Target: Alginate export domain-containing protein from Acinetobacter guillouiae.

Target sequence: MGGSYWYSDLENNSNGQTGHRHAWNVFGRLNYQKANLTLTAGQNRSDTKSLNATDYTTVGSFESKYLVANKSNYYVANIDYHINDFYRDYDITPYYNYTVFDKNKSGFATSTRQILGAHMDIKQFSLAAEYIVGKNDVFIGGDANSLAKGDASGQSKLLNLLFIYSF

Starting binder: QRILIININITDEPIEPPNDELDDPLAAAALSFLLSIVFYLLSLFADEDKDIKARVIVIDEDDDDVDVRVYDFYYKFEKR

Every structure here is modelled, and every statement about binding is a prediction from those models rather than a measurement.

In the I3→Y + L4→M + I5→Y mutant, the predicted interaction with the target is weakened. In the starting binder's first strand, I3 grazes target I164 to S166, L4 pairs backbone to backbone with target Y165, and I5 rests against target I164. The mutant has no reliable placement, so the cause cannot be traced. The starting design remains the running best.

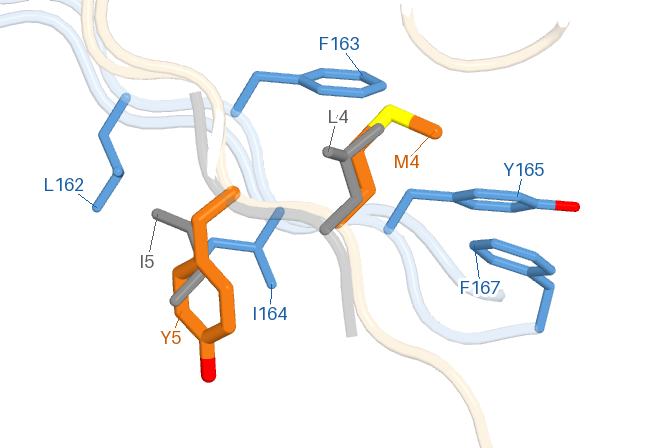
L4→M and I5→Y near target F163, I164 and Y165, with old side chains gray, new ones orange and target residues blue. In every panel, a dashed line is a polar contact in that particular model; only those that persist from model to model count as bonds in the text.

In terms of predicted binding, Q1→G + S32→D makes the binder superior to the running best. Position 1 only brushes target F167 either way, and position 32, in the helix, makes no lasting target contact. Binder L26 now settles against target F167, a hydrophobic contact that may account for the gain, though neither edit is isolated. Both carry forward.

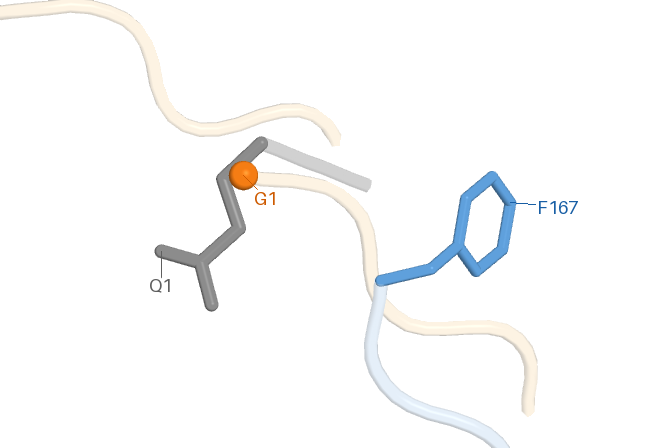
Q1→G beside target F167.

There is reason to expect that R2→L + I3→Y + I8→S makes binding much weaker. In the running best, R2 and I8 hydrogen-bond to the backbones of target F167 and L161, and R2 also lies against the F167 side chain. The mutant cannot be placed with confidence. Serine favors strands less than isoleucine does, which might loosen the pairing. The edits are dropped.

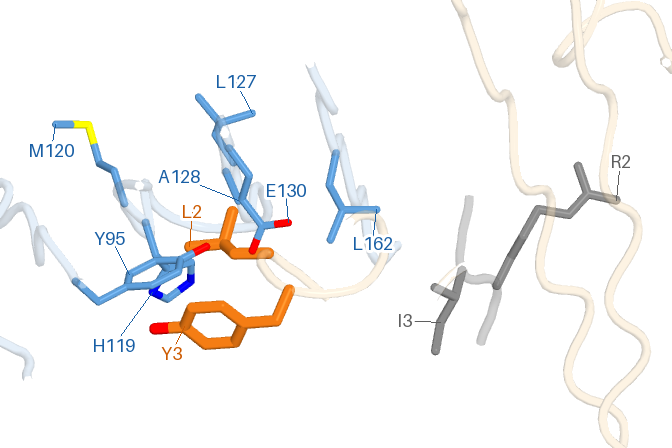
R2→L and I3→Y, with the mutant laid onto the earlier design's pose, near target Y95, H119, M120 and L127.

The R2→W + L4→M mutant is predicted to lose affinity. W2 keeps both the backbone pairing and the side-chain contact with target F167, and M4 still pairs with target Y165. What disappears is the contact between binder L26 and target F167, perhaps crowded out by the bulky indole. Neither edit is kept.

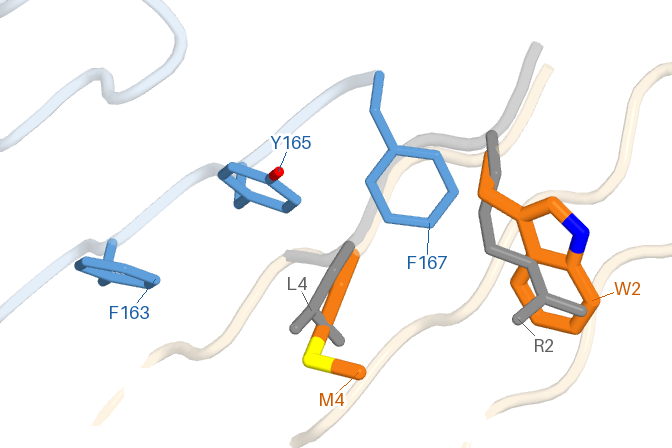
R2→W and L4→M with target F163, Y165 and F167.

Logged R2→G + E13→Q. Predicted affinity: about maintained. G2 still pairs with the backbone of target F167, but that ring loses its contacts with binder positions 2 and 26. In the loop after the strand, Q13 trades glutamate's hydrogen bond to target S156 for contact with target G141. Either the changes offset each other or the lost contacts matter little. The running best stays.

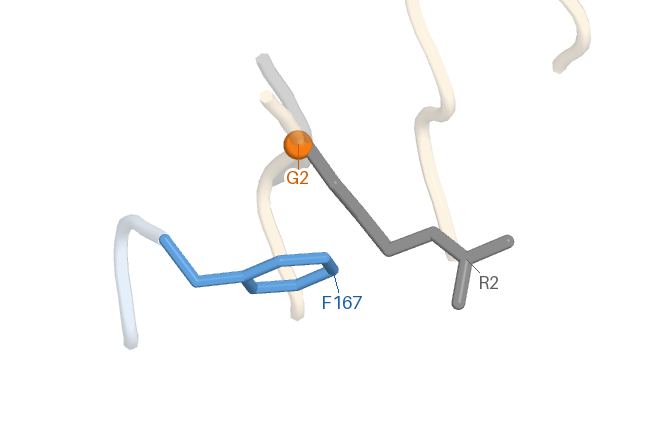
R2→G beside target F167.

In the I8→F + E13→P mutant, the modelled interaction is weakened. F8 keeps its backbone pairing and adds side-chain contact with target L161, while binder N7 reaches target L162. However, P13 loses the hydrogen bond to target S156, and binder T11 loses its bond to the backbone of target K157. Proline may distort the loop enough to outweigh the new packing. The pair is discarded.

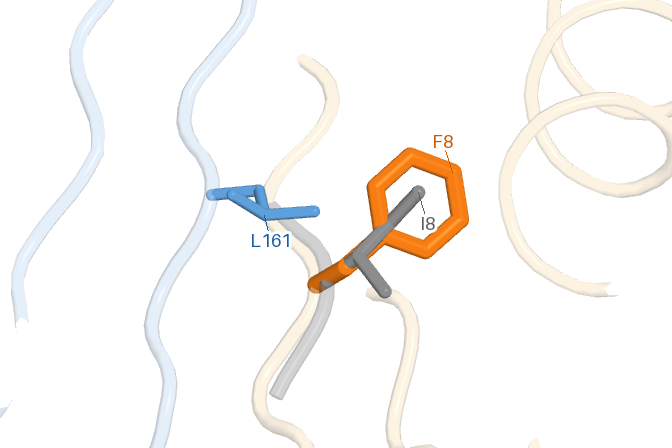
I8→F beside target L161.

In terms of binding, I3→V + I8→L presumably leaves the binder on par with the running best. V3 meets target I164 to S166 as lightly as I3 does, L8 preserves the pairing with target L161, and binder I10 gains contact with that same leucine. These conservative aliphatic swaps appear tolerated, but are not carried forward.

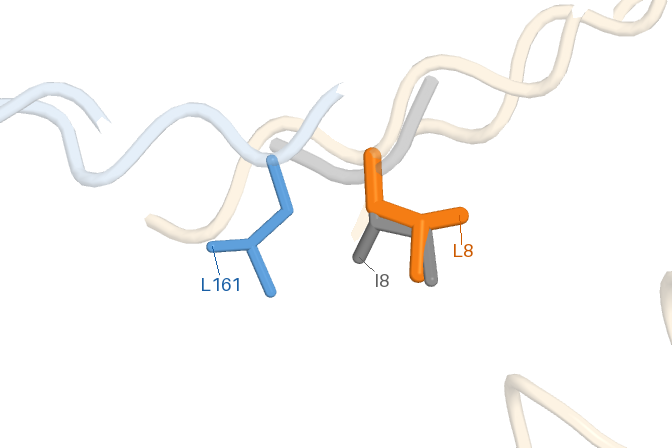
I8→L beside target L161.

There is reason to expect that R2→V + I3→M + I8→E makes binding much weaker. The model finds no dependable pose, leaving the former pairing with target F167 and L161 uncertain. As with serine earlier, a polar residue at binder position 8 accompanies a large drop, suggesting that this spot beside target L161 prefers a hydrophobic side chain. Both mutants also change positions 2 and 3, so that remains an inference. The edits are dropped.

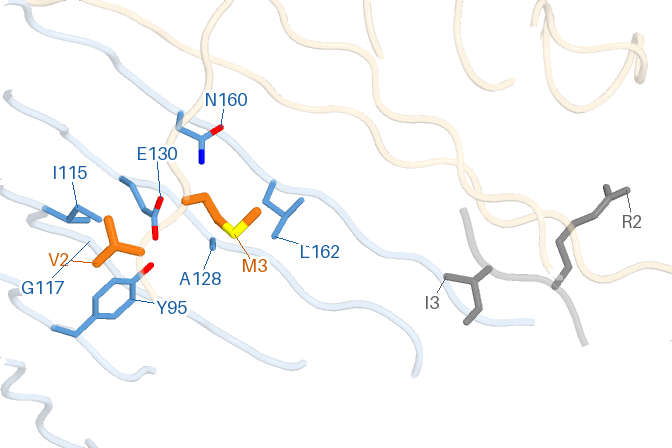
R2→V and I3→M, with the mutant laid onto the earlier design's pose, near target Y95, I115, A128 and E130.

The L4→S + I6→F mutant is expected to lose much of its affinity. L4 and I6 normally pair with target Y165 and F163, and I6 also nestles against the F163 ring. With no trustworthy placement, contacts cannot show whether lost hydrophobic surface at 4 or added bulk at 6 is responsible. The running best is unchanged.

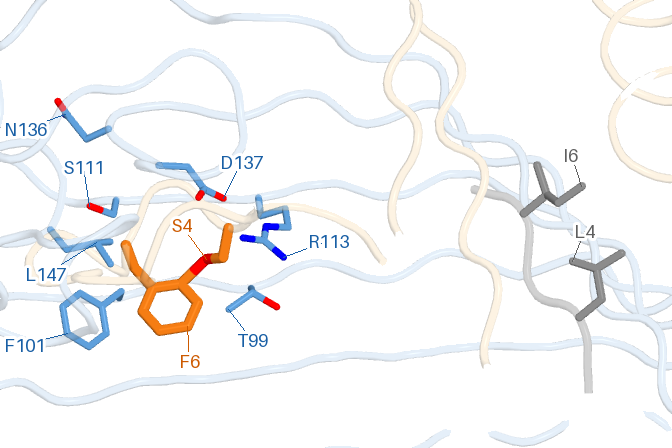
I6→F and L4→S, with the mutant laid onto the earlier design's pose, near target T99, F101, R113 and L147.

Logged R2→M + T11→S. Predicted affinity: worsened. M2 reproduces arginine's contacts with target F167. S11 loses threonine's hydrogen bond to the backbone of target K157 and only skims K157 and L158. Serine keeps a hydroxyl but lacks the branching that may hold it in position, a plausible though unisolated cause. Neither edit is kept.

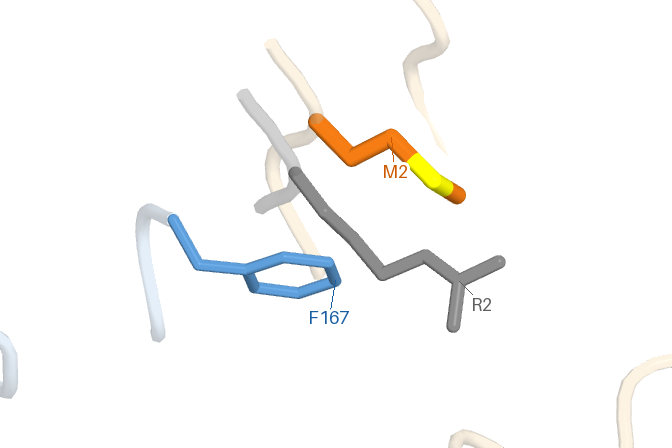
R2→M beside target F167.

In the G1→P + I3→Q mutant, the predicted interaction is roughly preserved. P1 stays at the fringe of target F167. Q3 turns a glancing contact into a hydrogen bond and close packing with target S166. An amide suits that hydroxyl, but the bond may only repay the cost of shedding water. The running best stays.

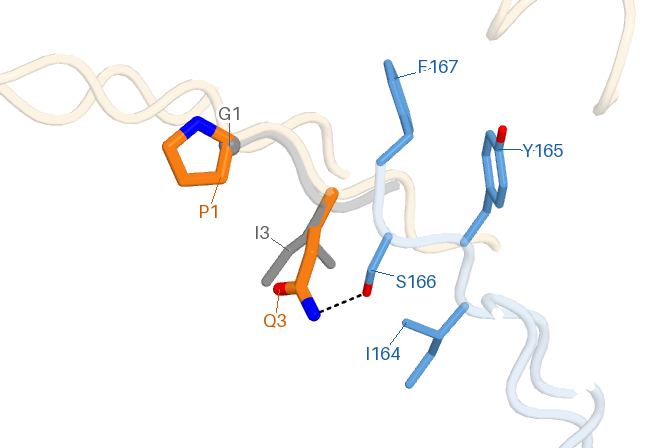
I3→Q and G1→P along target I164, Y165, S166 and F167.

In terms of predicted binding, R2→K + I6→V makes the binder inferior to the running best. K2 and V6 retain backbone pairing and side-chain contact with target F167 and F163, respectively. The contacts do not explain the loss, although both replacements offer less surface to these aromatic rings. Both are dropped.

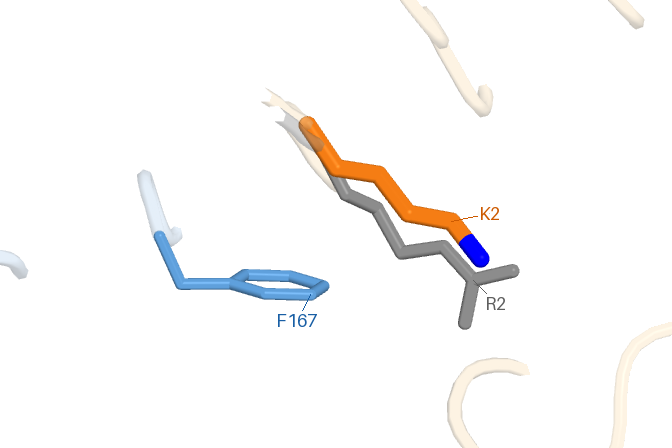
R2→K beside target F167.

There is reason to expect that N9→Q + E13→Y makes binding stronger. Q9 stays against target L158 but gives up the hydrogen bond to target N160. Y13 replaces the hydrogen bond to target S156 with packing across target I140, G141 and S156. Binder T11 releases the backbone of target K157, while binder D12 now pairs with it and lies against the residue. Aromatic coverage of the target loop and longer backbone pairing plausibly outweigh the lost bonds. Both edits enter the running best.

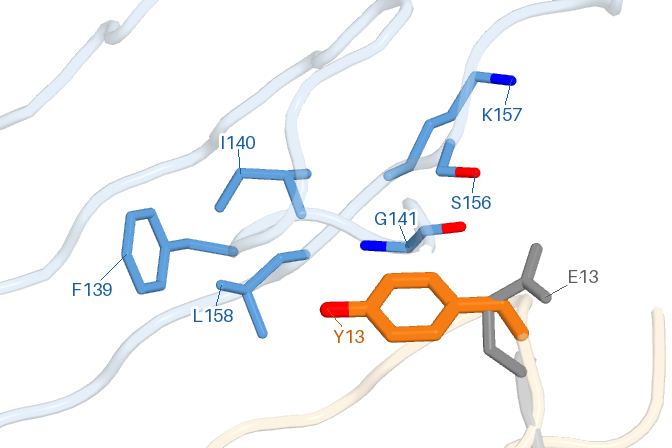
E13→Y among target F139, I140, G141, S156 and K157.

The P18→K + A46→D + E78→P mutant is predicted to gain affinity. All three positions lie in binder loops, and none holds a persistent target contact before or after. Contacts therefore do not explain the gain; an effect on the binder's own conformation or charge is possible. All three carry forward.

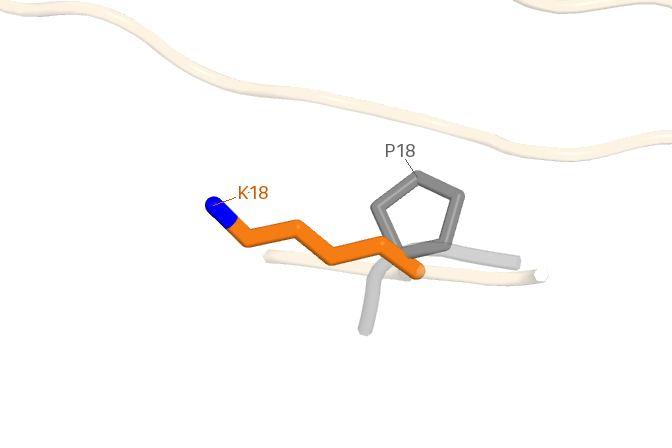
P18→K, with no target residue close enough to be drawn.

Logged A54→V + F77→Y. Predicted affinity: about maintained. These positions, in the binder's second and third strands, stay clear of the target. Elsewhere, binder N7 gains contact with target L162, while a salt bridge that the running best forms between binder D12 and target K157 is lost. These indirect changes may cancel. The edits are not adopted.

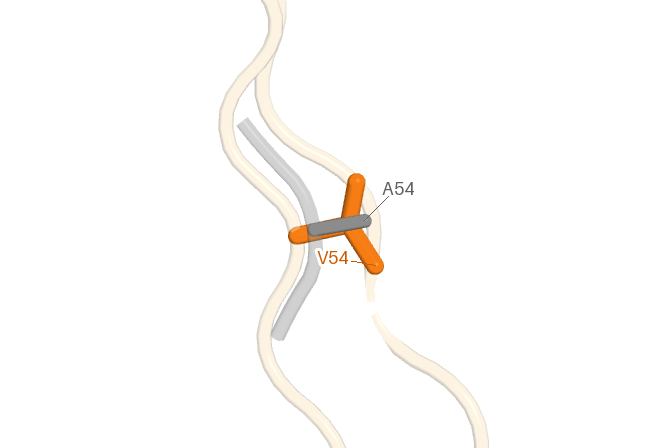
A54→V, with no target residue close enough to be drawn.

In the F45→S + A54→V mutant, the modelled interaction is weakened. Neither position engages the target, so contacts offer no explanation. A54→V was tolerated in the previous mutant, which casts suspicion on F45→S: removing a large hydrophobic side chain from the helix may undermine the binder's fold. The pair is discarded.

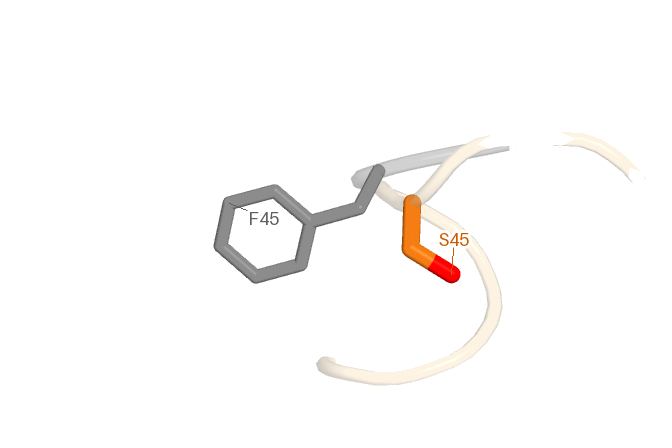
F45→S, with no target residue close enough to be drawn.

In terms of binding, N7→H + I10→T + D12→E presumably makes the binder far inferior to the running best. H7 keeps the hydrogen bond to target N160 but loses the one to the backbone of target L161. T10 retains pairing and packing with target L159 and adds a hydrogen bond to its backbone. E12, despite having the same charge as aspartate, loses the salt bridge, backbone pairing and packing with target K157, keeping a hydrogen bond to its backbone and contact with target S156.

Binder Q9 also leaves target L158, and Y13 leaves target I140 and G141. New contacts from binder I8 and L34 to target L161 apparently cannot compensate for the loosened strand end and loop. The edits are dropped.

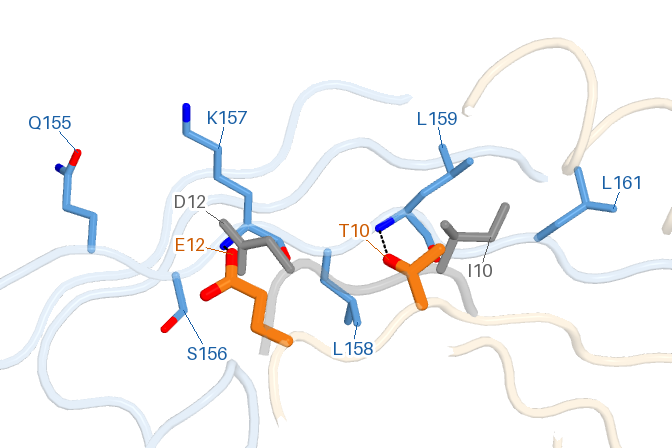
D12→E and I10→T along target S156, K157, L158 and L159.

The overall best carries Q1→G + N9→Q + E13→Y + P18→K + S32→D + A46→D + E78→P. It has a confidently modelled interface and is predicted to bind far better than the starting design.

Final binder: GRILIINIQITDYPIEPKNDELDDPLAAAALDFLLSIVFYLLSLFDDEDKDIKARVIVIDEDDDDVDVRVYDFYYKFPKR

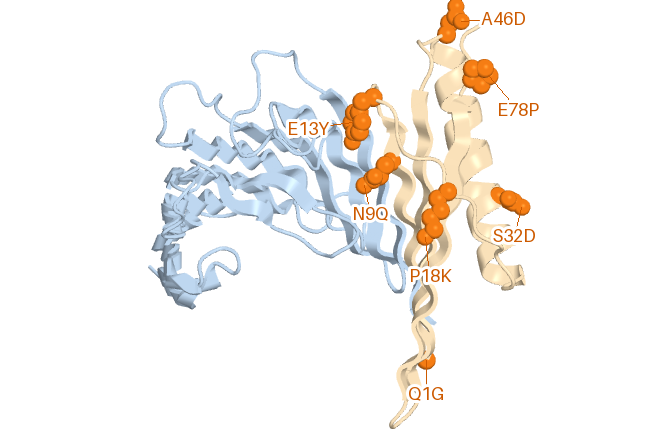
The whole final complex, with the target pale blue, the binder pale orange and side chains that differ from the start as orange spheres.

The predictions favor a binder strand that pairs with the target's terminal strand, with binder positions 2, 4, 6, 8, 10 and 12 bonded to the backbones of target F167, Y165, F163, L161, L159 and K157. They favor aliphatic side chains along it: L4, I5, I6, I10, and isoleucine or leucine at 8. Binder N7 supplies a small amide for target N160 and L161, and helix residues L26 and L34 cover target F167 and F163. No mutant replacing binder R2 improves on it, while positions 1 and 3 allow some variety.

At the strand's other end, the models favor binder Q9 and T11 against target L158, a short acidic D12 for target K157, and an aromatic Y13 over target I140, G141 and S156. They argue against polar residues at binder positions 4 and 8, added bulk at 5 and 6, a longer acid at 12, proline at 13 and removal of F45. Because every mutant combines edits, these preferences are inferences about individual positions.